# Designing a minibinder for phycocyanobilin lyase alpha subunit

A loop phenylalanine, set between largely nonpolar helices, marked this site on the phycocyanobilin lyase alpha subunit from Cyanobacteriota. All structures and effects on binding described here were estimated by computer prediction, and none was measured.

Target sequence: MIEPFVEHFVPKVQFAAARALYQLTENPMYGERLVKGLQEKTLQVRRSALMDLGAIGYLEAVDAIAKTLAENSLKLIALKGILEHHLTKRSLTQELDNDLVHLMNLMDSLL

Starting binder, 74 residues: SEEEEEEEESEADDLFVDALDKSVEIFESPGLDEDSERELERIKELAAKVGGPQYAEALDRLFEEAREIIRRRQ

Co-folded model of the target and the binder:
């Protein structure tokens, strides 16, 4: 899904808009737009998507991050960023989060 | 010329990306006051000056969406 108000702009702007909107709204449609960047042909685009996904803490991206064709070191940086993001957002009424356990297992697998 | 127009569009795109990042910082700051609202307006005005009205319109739509979601969570 492409965000309508930036659909006529170049991909760099569209990715930046998705990053900003996810940070402000946490709507997964914007995180998924960045996940599509992990499938781009250009390595530098995939690297930028890794950095964006780690910075915004998009937990649903972790499987795509692990699978993308890029350096394991950058994948680990992105996954660590996602983990840190969610550890700092934990509330007093915390539940066991199977998604965070899965993330940690993915990080172990990339060593 | 075409080269000058292409460079101006690239600069407008880069400025727009920077404007998005600044806008996120403002929205995530505690207390969205009148100074914050003035800064958001200045960001839109600069985007329009450098890139044209479509850049300011895009920022305006992003701001409206962000405000709407934030209001619903309060």
């Amino acid at each position: 899904m492409i965000e309508p108000f930036v659909e006529h702009f170049v991909p760099k702007v569209q990715f930046a808009a998705a990053r900003a909107l996810y940070q402000l709204t946490e709507n997964p449609m914007y995180g998924e737009r960045l996940v599509k960047g992990l499938q781009e042909k250009t390595l530098q685009v995939r690297r930028s998507a890794l950095m964006d996904l780690g910075a915004i803490g998009y937990l649903e991206a972790v499987d795509a991050i692990a699978k993308t064709l890029a350096e394991n070191s950058l994948k680990l940086i992105a996954l660590k960023g996602i983990l840190e993001h969610h550890l700092t957002k934990r509330s007093l009424t915390q539940e066991l989060d199977n998604d965070l356990v899965h993330l940690m297992n993915l990080m172990d697998s990339l060593l | 010329s075409e080269e000058e127009e292409e460079e101006e569009e690239s600069e407008a795109d880069d400025l727009f990306v920077d404007a998005l990042d600044k806008s996120v910082e403002i929205f995530e700051s505690p207390g969205l006051d009148e100074d914050s609202e003035r800064e958001l307006e200045r960001i839109k005005e600069l985007a329009a000056k450098v890139g044209g009205p479509q850049y300011a319109e895009a920022l305006d739509r992003l701001f409206e969406e962000a405000r709407e979601i934030i209001r619903r969570r309060q």

The binder's helix 1 ran along the target from Val13 to Leu24, with salt bridges from binder Asp14 and Asp21 to target Lys12 and Arg19. Its helix 3 covered target Phe5, Phe9, Leu21, Leu24 and Thr25. Each mutant was built on the best design so far and compared with it, and all substitutions were in the binder.

## p.Asp13Met and p.Arg73His

This mutant ranked far worse. Asp13 in helix 1 had rested against target Val13, while Arg73 in helix 3 had no stable partner. No reliable binding pose emerged, so contacts could not explain the result.

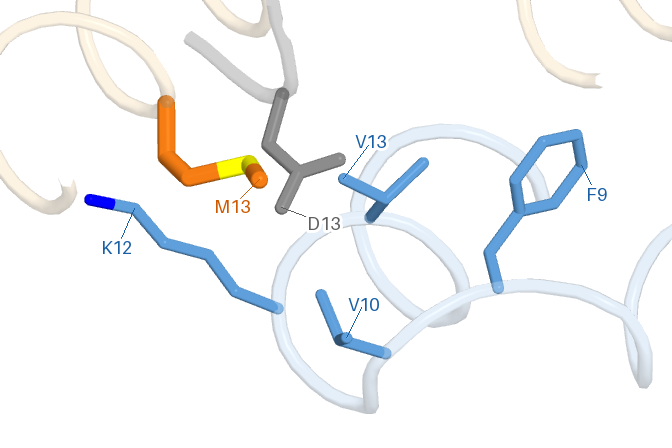
p.Asp13Met near target Phe9, Val10, Lys12 and Val13, with the old side chain gray, the new one orange and target residues blue. Here and below, any dashes link polar atoms that lie close in one sampled model; the description keeps to bonds found in a majority of the models.

## p.Leu62Tyr

Tyrosine at this helix 3 position weakened the modelled interaction. It kept leucine's contacts with target Leu21 and Leu24 and added Ala20, but binder Ala66 lost target Leu24. The larger, polar-tipped ring may have crowded a patch suited to leucine.

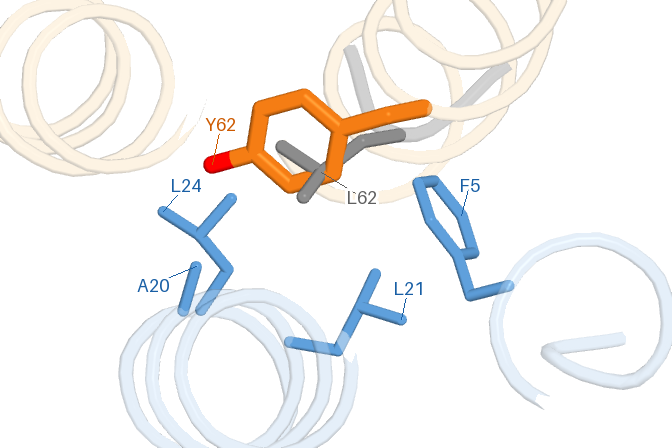
p.Leu62Tyr beside target Ala20, Leu21 and Leu24.

## p.Arg61His and p.Glu65Asp

This helix 3 pair was predicted to be harmless but was not kept. His61 retained arginine's contact with target Phe5 and also reached Met1 and Ile2. Asp65, like the glutamate before it, only grazed the target.

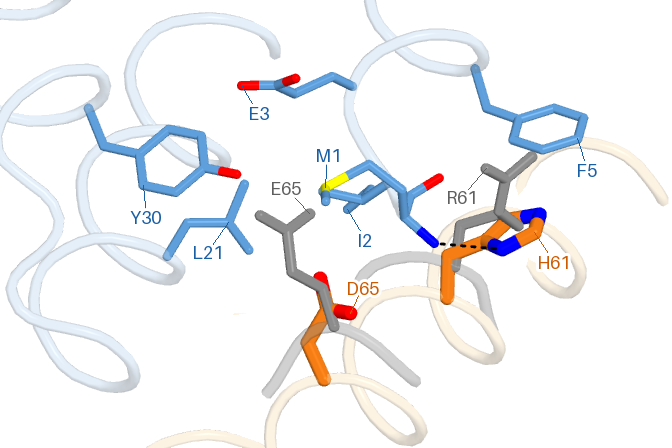
p.Arg61His and p.Glu65Asp near target Met1, Ile2, Phe5 and Leu21.

## p.Glu28Tyr

The mutant ranked worse. Glu28 in helix 1 had only brushed target Gln23 and Leu24, whereas tyrosine lay against Gln23 and hydrogen-bonded to its backbone. These added contacts left the decline unexplained.

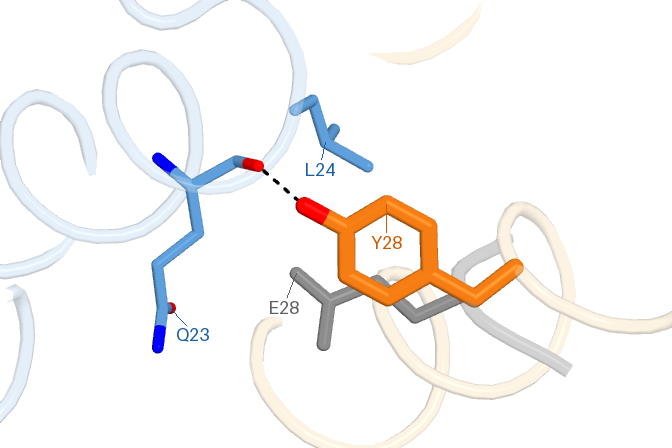
p.Glu28Tyr beside target Gln23 and Leu24.

## p.Glu65Gln and p.Ile70Ser

Together these were predicted to destabilize the complex. Position 65 traded slight contact with target Leu21 and Tyr30 for slight contact with Thr25, and position 70 had no lasting partner either way. Serine may have supported helix 3 less well, though its effect was not isolated.

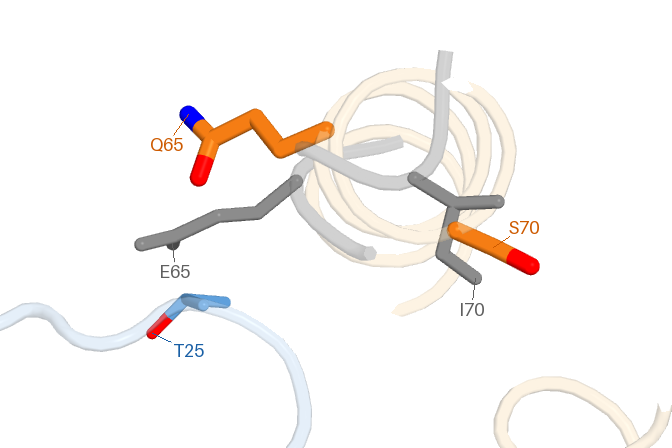
p.Glu65Gln and p.Ile70Ser with target Thr25, the old binder laid onto the new pose.

## p.Glu65Asp

On its own, this substitution was predicted to be harmful. Glutamate had skimmed target Leu21 and Tyr30, but the shorter aspartate sat near target Glu3, suggesting repulsion between like charges. That approach was not seen in the earlier mutant with His61, which held its rank.

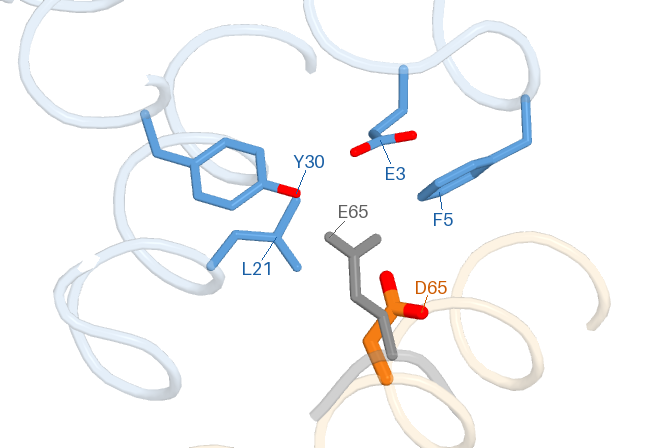
p.Glu65Asp near target Glu3, Leu21 and Tyr30.

## p.Val24Leu and p.Glu28Tyr

The modelled interaction became far weaker, with no dependable pose. Binder Val24 had nestled among target Ala20, Gln23 and Leu24, where leucine may have been too long. Tyr28 had already ranked worse alone, so it may have contributed.

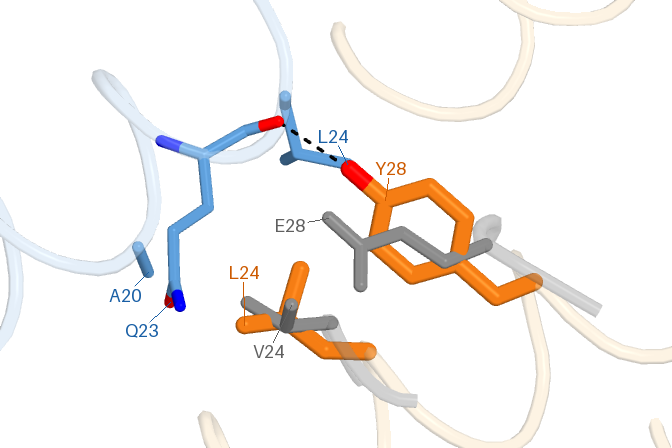
p.Val24Leu and p.Glu28Tyr near target Ala20, Gln23 and Leu24.

## p.Phe27Tyr and p.Ala66Thr

This pair ranked worse. Both positions, one in helix 1 and one in helix 3, touched target Leu24 before and after. Each gained a hydroxyl, which plausibly suited that nonpolar side chain poorly.

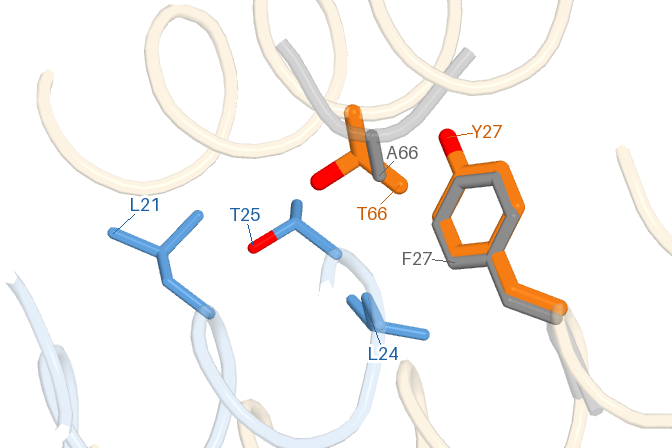
p.Phe27Tyr and p.Ala66Thr beside target Leu21, Leu24 and Thr25.

## p.Val17Ala and p.Glu65Lys

A less stable complex was predicted for this mutant. Val17 in helix 1 had pressed against target Ala16, which the smaller alanine hardly reached, and Lys65 only skimmed target Tyr30. Lost packing was a plausible cause, but so was the charge reversal.

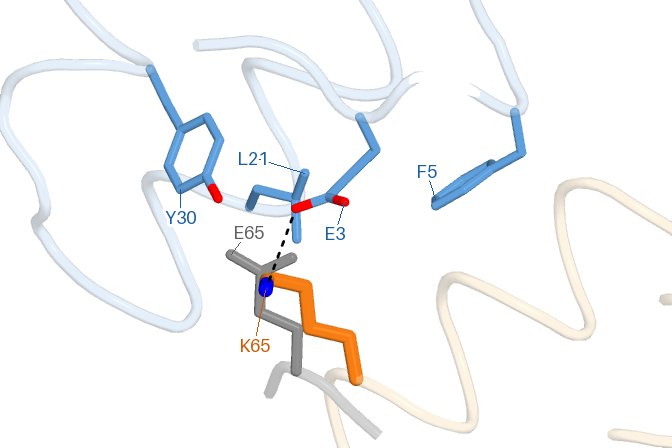
p.Glu65Lys near target Glu3, Leu21 and Tyr30.

## p.Glu28Pro and p.Arg73His

These weakened the modelled interaction. Pro28 gave up glutamate's faint contacts with target Gln23 and Leu24, and position 73 still had no regular partner. Proline lacks a backbone amide hydrogen and may have disturbed helix 1.

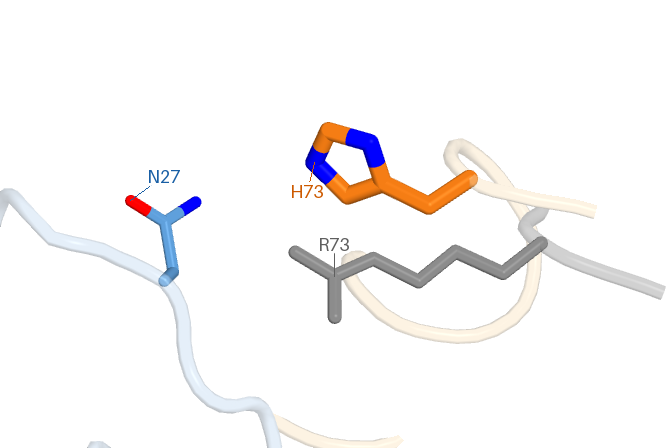
p.Arg73His near target Asn27, the old binder laid onto the new pose.

## p.Phe16Val and p.Ile70Met

The combination was predicted to be harmful. Phe16 in helix 1 had leaned on target Val13, but valine met Phe5 instead, and position 70 remained unengaged. Target Phe5 also gained binder Tyr55 and Leu59 as partners and lost Arg61, suggesting a less favorable rearrangement.

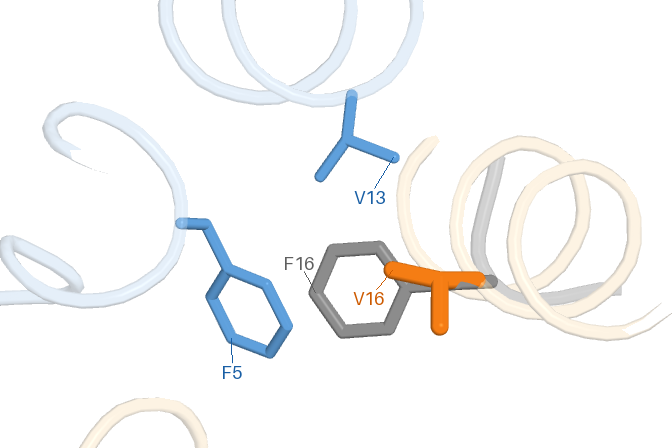
p.Phe16Val with target Phe5 and Val13.

## p.Leu20Tyr and p.Arg73Glu

This mutant ranked far worse. Leu20 in helix 1 had covered target Ala16 and Ala20, and tyrosine added Ala17, while Glu73 found no consistent partner. A bulky phenol may have fitted badly over these alanines, although the charge reversal could also have mattered.

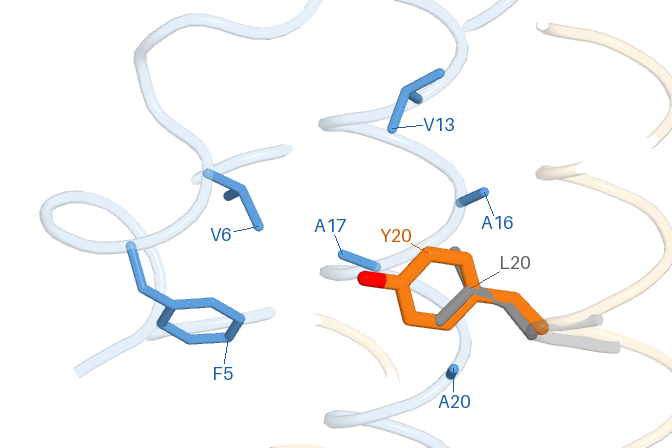
p.Leu20Tyr over target Ala16, Ala17 and Ala20.

## p.Ala58Leu and p.Arg61Phe

This helix 3 pair ranked better and was carried forward. Both original residues had touched target Phe5. Leu58 now reached target Phe9 and Ala17, while Phe61 met Met1, Ile2 and Leu21. Fuller coverage of nonpolar surface probably helped, though neither substitution was tested alone.

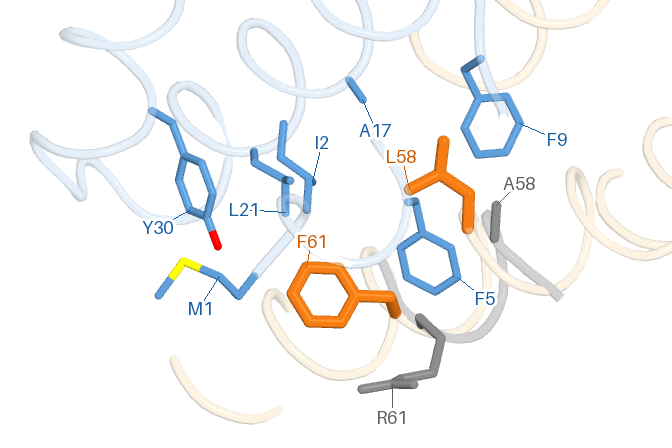
p.Ala58Leu and p.Arg61Phe among target Met1, Ile2, Phe5, Phe9, Ala17 and Leu21.

## p.Phe16Leu

Leucine strengthened the modelled interaction and joined Leu58 and Phe61 in the best design so far. It kept phenylalanine's contact with target Val13 and added Phe9. Binder Asp13 gained target Val10 and binder Val17 gained target Val13, although binder Leu20 and Gln54 each lost a partner. Leucine perhaps fitted more closely than a rigid ring while retaining reach that valine lacked.

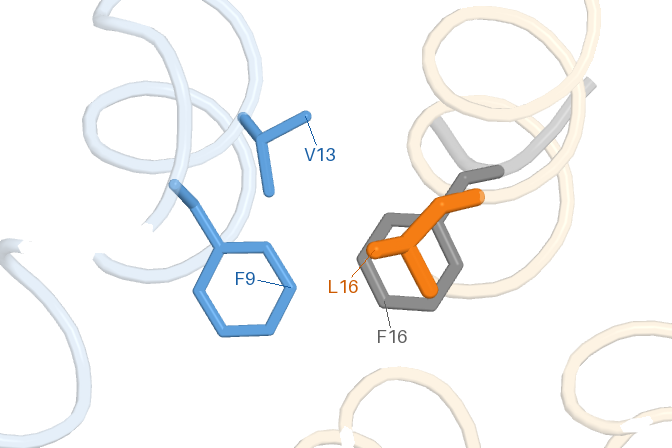
p.Phe16Leu beside target Phe9 and Val13.

## p.Gln54Glu

The ranking was essentially unchanged, and the substitution was not kept. Glutamine in helix 3 had grazed target Phe5, His8 and Phe9, and glutamate still grazed both rings of the phenylalanines. This peripheral position apparently tolerated a charge.

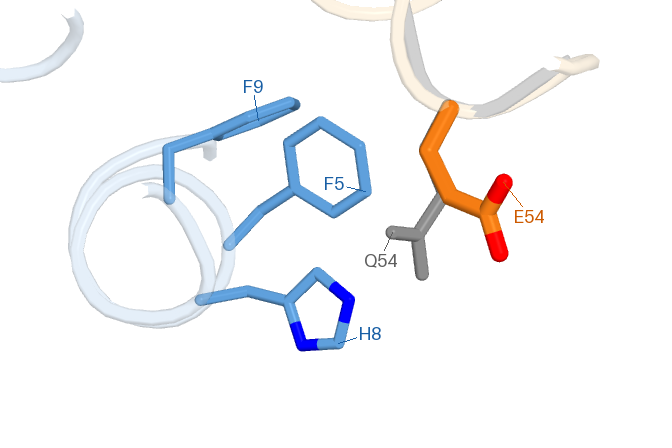
p.Gln54Glu near target Phe5, His8 and Phe9.

## p.Leu59Ile and p.Ile69Ala

These helix 3 substitutions were predicted to be harmless, but were not adopted. Position 59 had no persistent target contact with either residue. Ala69 still met target Thr25, suggesting that isoleucine's bulk was dispensable there.

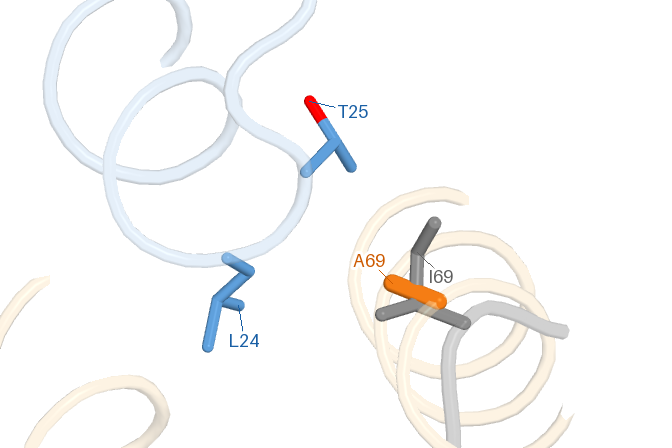
p.Ile69Ala beside target Leu24 and Thr25.

## p.Leu16Arg and p.Glu57His

The pair was predicted to destabilize the complex greatly. Arg16 kept target Val13 but lost Phe9, while position 57 in helix 3 stayed against target Phe5. Binder Leu58, Leu62 and Glu65 each lost a contact too. A charge in this nonpolar cluster was a likely cause, though His57 may have contributed.

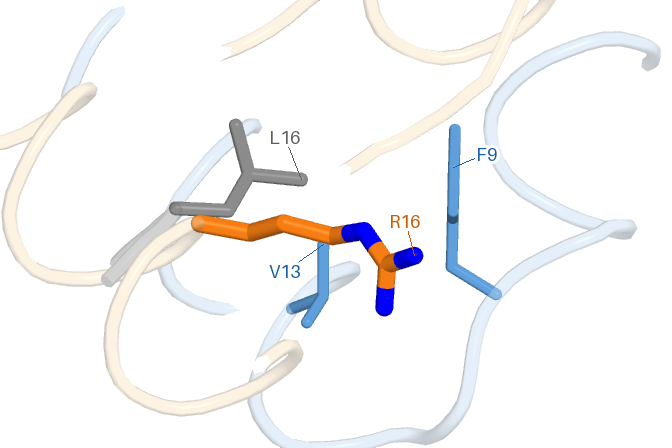
p.Leu16Arg beside target Phe9 and Val13.

## p.Leu16Lys

Lysine ranked worse. Like arginine, it held target Val13 and lost Phe9, while binder Phe61 and Leu62 lost target Ile2 and Ala20, respectively. This single substitution supported the inference that position 16 disfavored a positive charge.

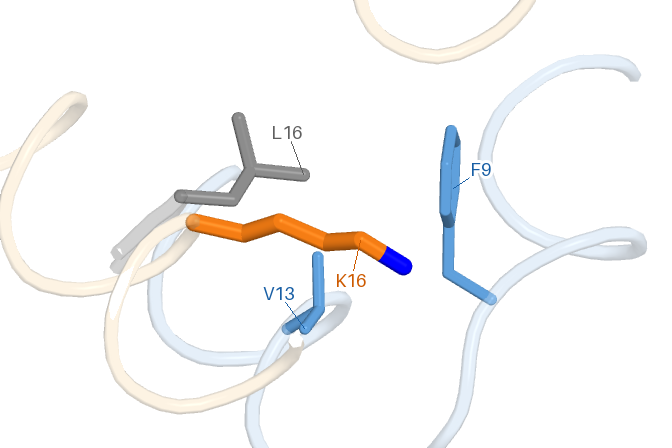
p.Leu16Lys beside target Phe9 and Val13.

## p.Glu64Ser

This substitution left the modelled interaction about the same and was not retained. Neither residue at this helix 3 position made steady contact with the target.

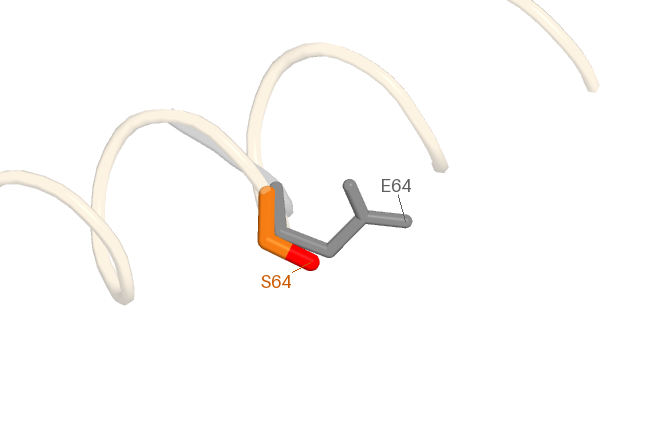
p.Glu64Ser, with no target residue close enough to be drawn.

## The final design and what the predictions favored

The best design carried p.Phe16Leu, p.Ala58Leu and p.Arg61Phe. It ranked far better than the start, with a confidently predicted interface.

Final binder: SEEEEEEEESEADDLLVDALDKSVEIFESPGLDEDSERELERIKELAAKVGGPQYAELLDFLFEEAREIIRRRQ

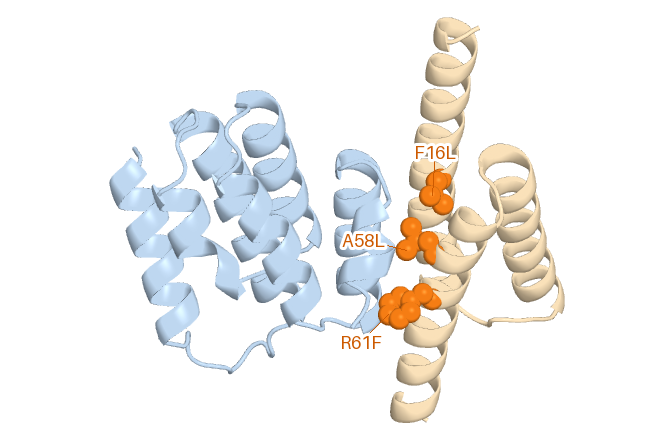
The whole final complex, with the target pale blue, the binder pale orange and the side chains that differ from the start as orange spheres.

The predictions favored well-fitted nonpolar side chains. Binder position 16 did best as leucine, against target Phe9 and Val13. Leu58 and Phe61, favored as a pair, covered target Ile2, Phe5, Phe9, Ala17 and Leu21. Binder Val17, Leu20, Val24 and Leu62 followed the target helix through Ala16, Ala20 and Leu24, with binder Phe27 and Ala66 flanking that last residue. Binder Asp14 and Asp21 formed salt bridges with target Lys12 and Arg19, though neither was varied. Positions 54, 59, 64 and 69 tolerated the substitutions tried.

Single substitutions argued against lysine at binder position 16, tyrosine at 28 or 62, and aspartate at 65 while Arg61 was present. Paired substitutions suggested, less certainly, avoiding more bulk at 20 and 24, less bulk at 17, hydroxyls at 27 and 66, and proline at 28. Extra contacts did not reliably improve the ranking, and the predictions appeared to favor side chains sized to the nonpolar surface they covered.